# A helical minibinder against the flagellar assembly factor FliW

The target was FliW, a flagellar assembly factor from Myxococcota, represented by a sequence that may cover only one domain.

Target sequence: MTMPLGIPGFVQAQEFFLLDHRPGSMFRWLQCVNLPELAFVVVDPLTAIPDYPVDLVRRSVNFLDLDPDEDMIVLAICTVPPAPEPPTLNLLAPIGIGLTSRRGAQVVLHETGFGPREEFLPPRP

The site combined strand residues, including Phe17, Phe27's neighbours Arg28 and Trp29, and Val41, with loop residues such as Leu19 to Arg22, Phe27 itself and Pro36. It thus offered aromatic, aliphatic and charged groups.

The binder was a 67-residue helical miniprotein. Starting sequence: SFSPEEKEEFIEQFIKMLKKMAKKFLADPELFDQITTNFLKIIGVTDDPEQIRQFIEAFRKIIENAQ

Co-folded model of the target and the binder:
Amino acid sequence: MTMPLGIPGFVQAQEFFLLDHRPGSMFRWLQCVNLPELAFVVVDPLTAIPDYPVDLVRRSVNFLDLDPDEDMIVLAICTVPPAPEPPTLNLLAPIGIGLTSRRGAQVVLHETGFGPREEFLPPRP
Amino acid sequence: SFSPEEKEEFIEQFIKMLKKMAKKFLADPELFDQITTNFLKIIGVTDDPEQIRQFIEAFRKIIENAQ
Repeated sequence: MTMPLGIPGFVQAQEFFLLDHRPGSMFRWLQCVNLPELAFVVVDPLTAIPDYPVDLVRRSVNFLDLDPDEDMIVLAICTVPPAPEPPTLNLLAPIGIGLTSRRGAQVVLHETGFGPREEFLPPRP
Repeated sequence: SFSPEEKEEFIEQFIKMLKKMAKKFLADPELFDQITTNFLKIIGVTDDPEQIRQFIEAFRKIIENAQ
């Protein structure tokens, strides 16, 4: 997939591969292909925040010219610090990806009250 | 700090990505080494250079055999 504007701080980071995951597993790997040192653990923010404003993300990536009927996924970058600190999600700046076009962008959701390091406790079996 | 089960799931999916992009990684061993090294370090499998080399060799054989 392609991120035409890169990621904030890495404008050359435009080509990515998103790993699949098992049903019920929440963590995914987002690998930059053209900058191999750049990779992220990502989570569907609806897993942590069922009311996460995914419609706002859709509107915030309108500049990608996604097809109106195209499904989109929303991902939040997850930081996993050394134990015992919990993982955190960047709920302020999610990534929206059109599933048909394979174009995506990271966007900032102004005035939602979400922060870039929101703690969450992932569910365990 | 991922659990052992989470690390295993990451490794399984990483190998699937490697197989999908086998031609690219076999043609560019330095790219393959860099991506694999970064992956192993970030998910917390190992920081030991010798173990990293062993994983890289094992993964390379897997994608070679998938061709």

All structures and binding changes described here came from computer prediction, not from the lab. Each mutant was made from, and compared with, the best design up to that point, called the template. The starting design, the first template, had no reliable placement on FliW.

## Met21Gln and Ile35Ala

These replacements made binder position 21, in helix 1, more polar and shortened position 35, in helix 2. Neither original residue had assignable contacts. The predicted outcome was a loss against the template. The mutant also lacked a reliable placement, and neither replacement could be singled out.

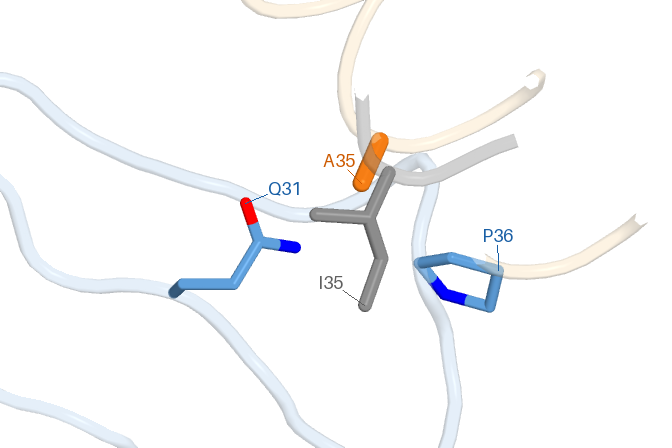
Ile35Ala with target residues Gln31 and Pro36; in the close-ups the old side chain is gray, the new one orange and the target's residues blue. These views use one predicted model apiece and draw its polar contacts as dashes; the text counts only contacts that most of the models share.

## Asn38Ala and Ile42Ala

Two helix 2 residues of the binder, both without known partners, were cut back to alanine. The mutant was expected to bind worse. Its position on FliW stayed uncertain, so no contacts explained the decline.

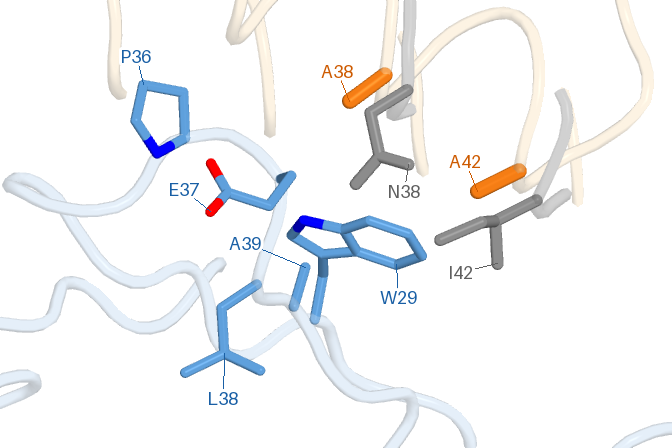
Asn38Ala and Ile42Ala with target residues Trp29, Pro36, Glu37, Leu38 and Ala39.

## Phe2Leu

Binder Phe2, in the N-terminal loop, had no defined contacts. With leucine there, predicted binding weakened. The complex remained unsettled, leaving only a tentative inference that the larger aromatic ring was the more useful side chain.

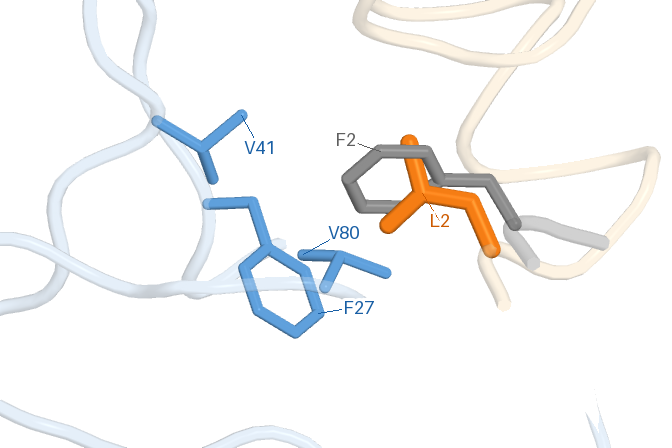
Phe2Leu with target residues Phe27, Val41 and Val80.

## Lys24Trp and Gln34Leu

Two polar binder residues, in helices 1 and 2 respectively and with no established partners, became hydrophobic. This mutant was a weaker binder than the template in the prediction. The added nonpolar surface produced no dependable docking, and the two effects could not be separated.

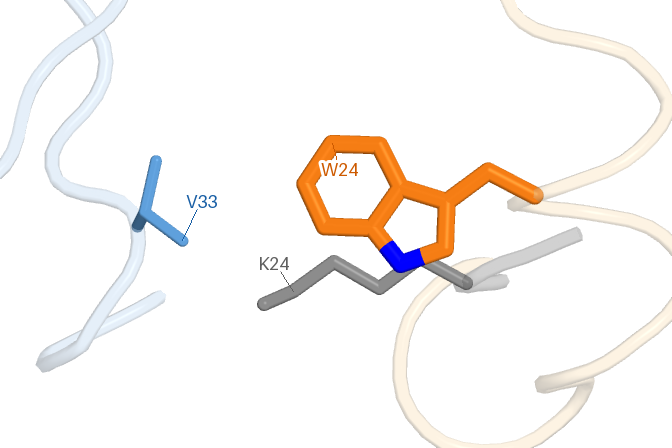
Lys24Trp with target residue Val33.

## Phe10Val

Binder Phe10, in helix 1 and likewise without assigned contacts, gave way to the smaller valine. Against the template, modelled binding was weaker. No clear binding mode emerged. Valine offers less surface and favors helices less, and either property might have mattered.

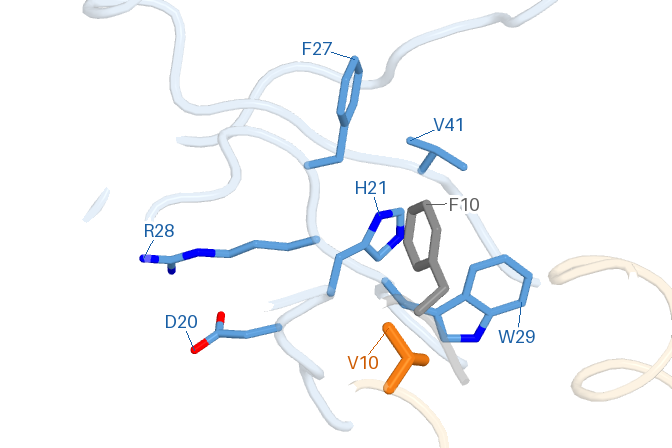
Phe10Val with target residues Asp20, His21, Phe27, Arg28, Trp29 and Val41.

## Phe10Ile and Asn38Trp

Here the binder exchanged its ring at position 10 for isoleucine and received one at position 38 in helix 2. The partners of both old residues were unknown. Together the replacements loosened the predicted grip on FliW. The placement was again unreliable, and neither change could be blamed alone.

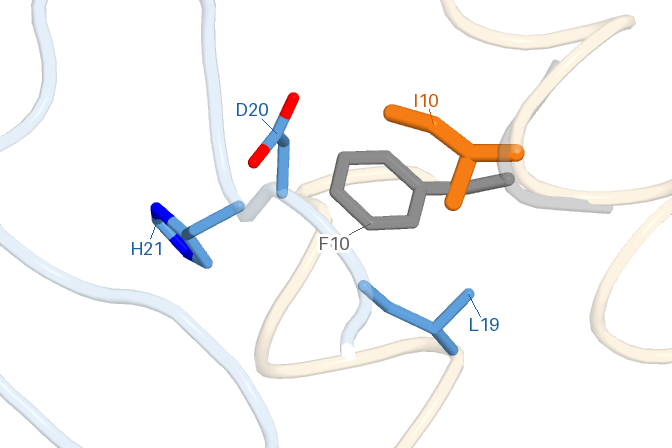
Phe10Ile, with the old binder laid onto the new pose, and target residues Leu19, Asp20 and His21.

## Glu9Asp

This replacement shortened an acidic side chain in binder helix 1 by one methylene group. Glu9 had no identifiable partner. The computed outcome was a gain, and the mutant became the template.

The binder now had a well-defined position. Asp9 lay against target His21 and Arg22, with hydrogen bonds to the Arg22 backbone and to Ser25. The shorter, less flexible side chain probably held its carboxylate at a suitable distance for this loop.

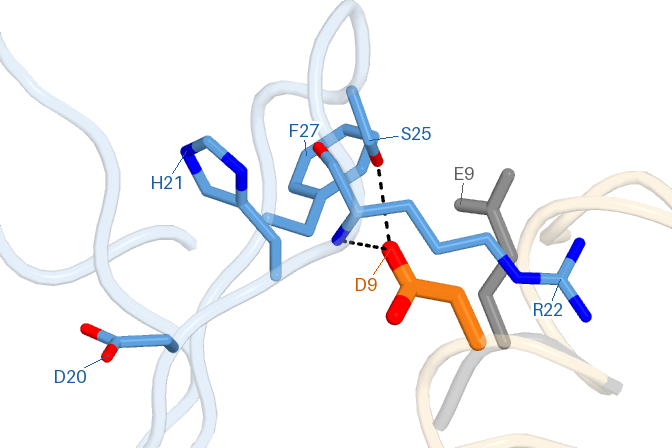
Glu9Asp with target residues Asp20, His21, Arg22, Ser25 and Phe27.

## Ile42Thr

Binder Ile42, in helix 2, rested against target Trp29. With threonine in its place, the binder was expected to bind better, and the replacement joined Asp9 in the template.

Thr42 still touched Trp29. Elsewhere, binder Lys24 reached target Val33, while binder Asn38 lost a hydrogen bond to the backbone of target Glu37. A smaller branched residue may have let the helices settle differently, although the contacts did not clearly account for the gain.

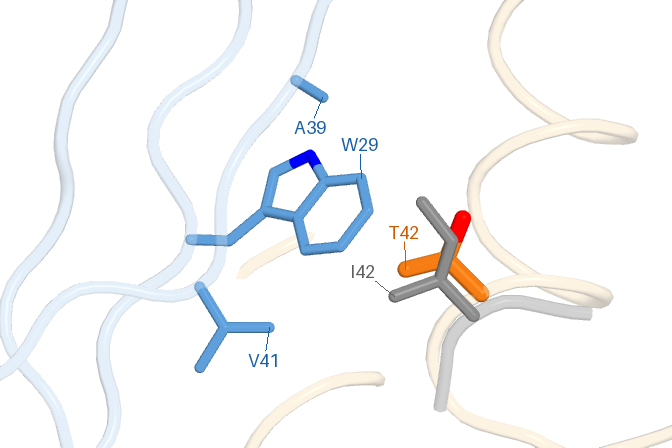
Ile42Thr with target residues Trp29, Ala39 and Val41.

## Glu8Gln and Asn38Gln

Binder Glu8, in helix 1, formed a salt bridge with target Arg22, and binder Asn38, in helix 2, touched target Glu37. When both became glutamine, predicted binding weakened sharply. The binder no longer docked reliably. Removal of the charge facing Arg22 was a plausible cause, but the longer amide at position 38 could also have contributed.

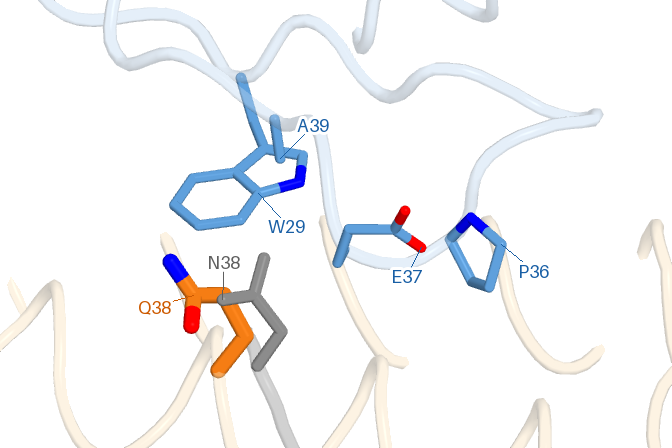
Asn38Gln with target residues Trp29, Pro36, Glu37 and Ala39.

## Asn38Lys

Binder Asn38, still beside target Glu37, was next replaced on its own by lysine. This mutant was predicted to be a weaker binder than the template. Lys38 touched Glu37 but made no salt bridge. A long, flexible side chain may gain little from an opposite charge on an exposed loop, though the contacts left the loss unexplained.

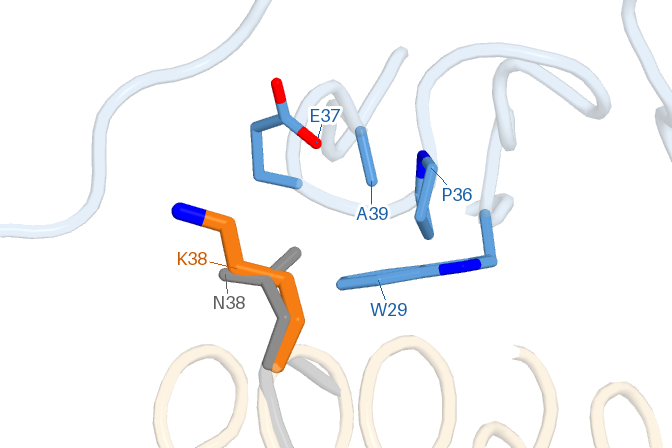
Asn38Lys with target residues Trp29, Pro36, Glu37 and Ala39.

## Gln13Ile

Binder Gln13, in helix 1, lay along target Leu19, Asp20 and His21 and hydrogen-bonded to the backbone of target Phe27 and Trp29. Compared with the template, the isoleucine mutant was far weaker in the model, and its placement became uncertain. Isoleucine's side chain cannot form hydrogen bonds and branches close to the helix, so it probably suited this partly polar spot in neither chemistry nor shape.

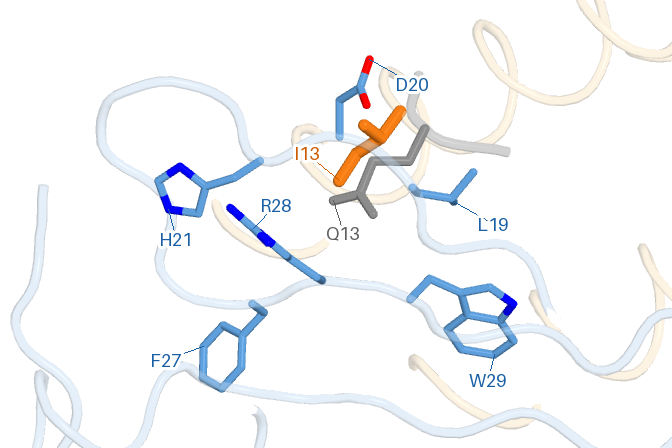
Gln13Ile with target residues Leu19, Asp20, His21, Phe27, Arg28 and Trp29.

## Glu12Ile

Binder Glu12, one helical turn from Glu8, also formed a salt bridge with target Arg22. Introducing isoleucine loosened the predicted hold on FliW. No dependable arrangement remained, plausibly because a hydrocarbon side chain could not complement the arginine's charge.

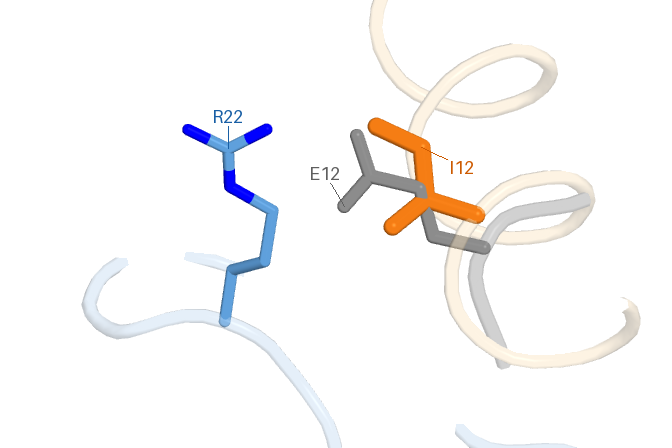
Glu12Ile with target residue Arg22.

## Glu12Ser

The same glutamate, paired with target Arg22, was changed to the small, polar serine. The predicted result was a loss. Ser12 made no persistent contact with FliW, and binder Glu8 also lost its salt bridge to Arg22. Taken with the isoleucine mutant, this suggested that position 12 needed charge and reach, and that Glu12 helped orient the arginine for its neighbour.

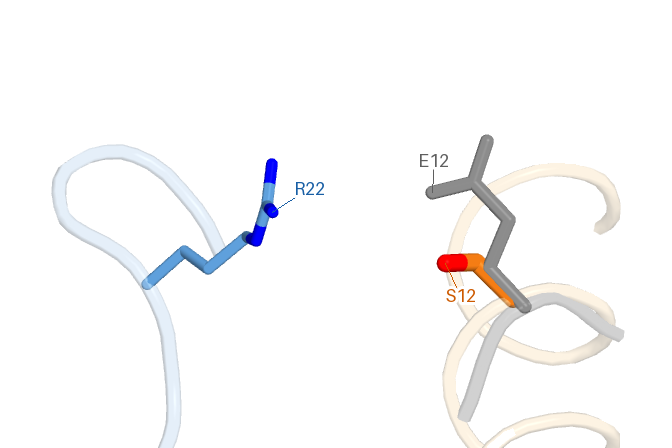
Glu12Ser with target residue Arg22.

## Gln34Asn

Binder Gln34, in helix 2, leaned on target Pro36. With the shorter asparagine, the binder was expected to bind about equally well, and the template was retained. The Pro36 contact survived. Binder Glu6 newly touched target Arg124, and binder Lys24 hydrogen-bonded to the target's own Asn34, without evident benefit. Either amide length apparently sufficed beside the proline.

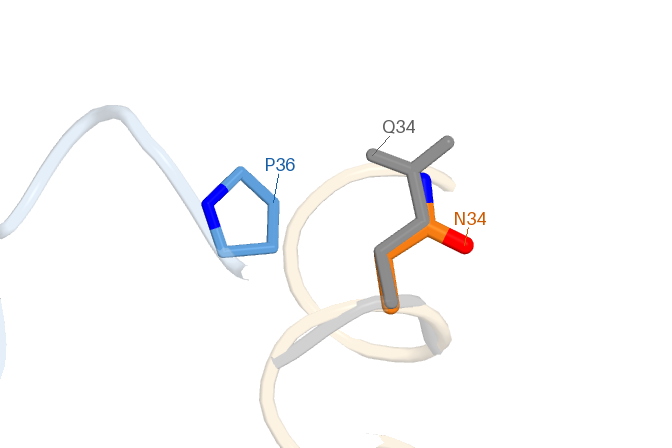
Gln34Asn with target residue Pro36.

## Phe10Arg

In the current template, binder Phe10 nestled against target Phe27, Arg28, Trp29 and Val41. With arginine there, modelled binding weakened greatly, and the binder lost its defined position. A positive charge was probably unwelcome on this largely hydrophobic patch next to Arg28. The earlier valine mutant, although it had no clear placement, was also consistent with a preference for a large aromatic ring.

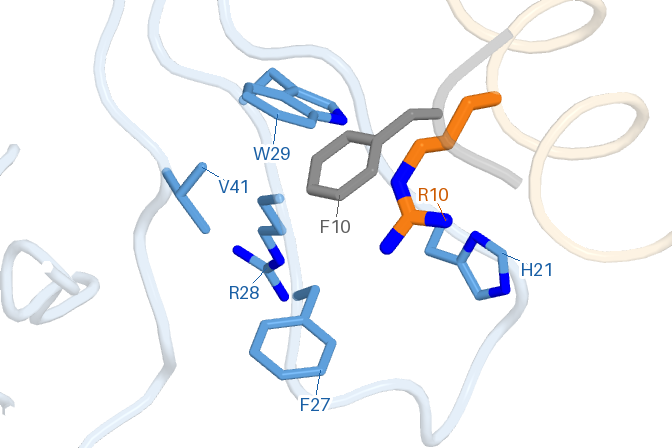
Phe10Arg with target residues His21, Phe27, Arg28, Trp29 and Val41.

## Asp9Asn

Binder Asp9, which touched target His21 and hydrogen-bonded to Ser25 and the Arg22 backbone, was converted to its neutral amide. The mutant was a much weaker binder than the template by prediction, and could not be placed reliably. Asparagine kept the length without the charge, whereas the original glutamate had the charge with extra length. The loop therefore seemed to require a short carboxylate specifically.

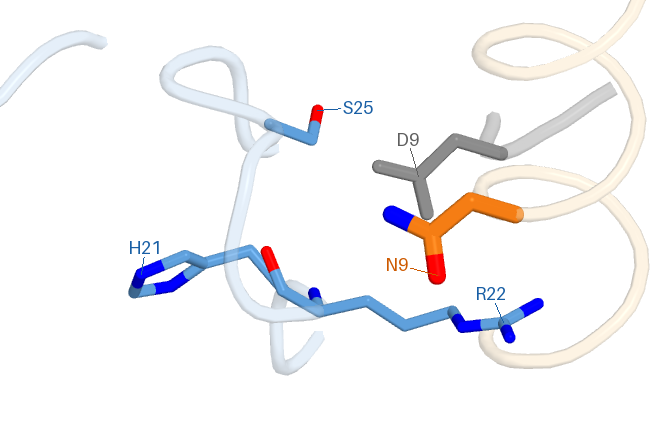
Asp9Asn with target residues His21, Arg22 and Ser25.

## Met17Gln and Arg60Lys

Binder Met17, in helix 1, touched target Phe17 and Gln31, while binder Arg60, in helix 3, had no lasting contact with FliW. Against the template, the double mutant was predicted to be far stronger, and both replacements were carried forward.

Gln17 kept the contact with target Phe17 and exchanged Gln31 for Leu19. Lys60 stayed clear of the interface. Binder Asp9 gained a salt bridge with target Arg22, binder Phe14 met target Leu19, and binder Leu31 met target Val33. Meanwhile binder Gln13 lost its hydrogen bonds to the target backbone, and binder Lys20 left target Phe17. The helices appeared to have reseated. Position 17 was the likelier cause given its location, but neither replacement was tested alone.

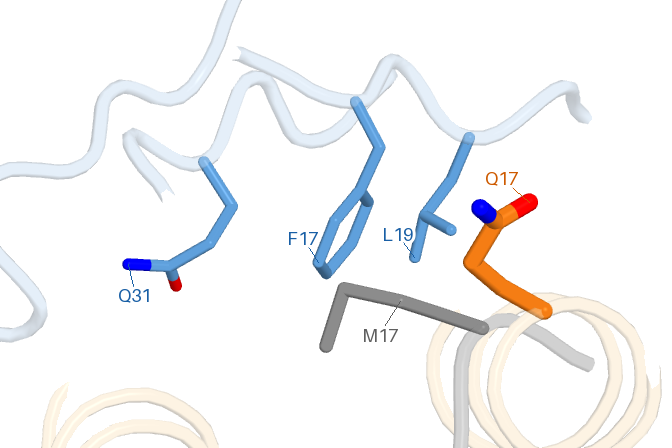
Met17Gln with target residues Phe17, Leu19 and Gln31.

## The resulting design

The best design carried Glu9Asp, Met17Gln, Ile42Thr and Arg60Lys. It had a confidently modelled interface and was predicted to bind far better than the starting design.

Final sequence: SFSPEEKEDFIEQFIKQLKKMAKKFLADPELFDQITTNFLKTIGVTDDPEQIRQFIEAFKKIIENAQ

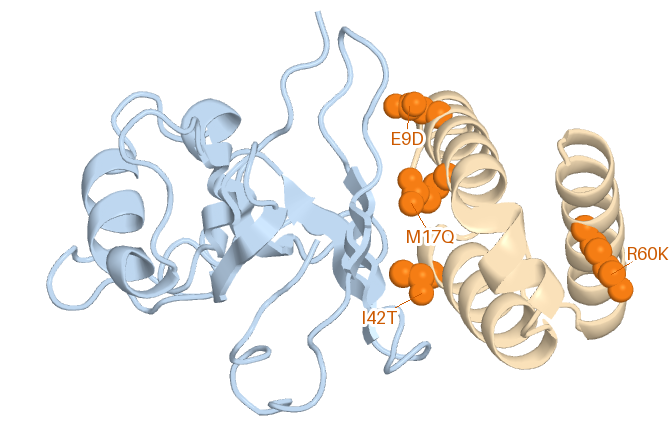
The whole final complex, with the target in pale blue, the binder in pale orange and the side chains that differ from the start as orange spheres.

## What FliW asked of a binder

The predictions favored an acidic stretch of helix 1 facing the target's His21 to Ser25 loop. Binder Glu8, Asp9 and Glu12 all paired with target Arg22. Position 9 called for a short carboxylate and position 12 for a charged side chain with reach, while the case for Glu8 rested on a double mutant. Binder Glu6 added a salt bridge to target Arg124.

Next to this, the models favored aromatic rings: binder Phe10 against target Phe27, Arg28 and Trp29, and, more tentatively, binder Phe2 against target Phe27, Val41 and Val80. Glutamine suited position 13, along target Leu19 to His21, although its hydrogen bonds proved dispensable in the final model. Binder Phe14, Gln17 and Met21 covered target Leu19 and Phe17.

Helix 2 completed the interface, with Phe39, Thr42 and Ile43 on target Trp29, and Leu31, Gln34 and Ile35 around target Pro36. Threonine was preferred to isoleucine at position 42, and either amide served at position 34.

The predictions argued against neutralizing the acids near target Arg22, shrinking or charging binder Phe10, placing isoleucine at position 13, and introducing lysine at position 38 merely because a target acid lay nearby.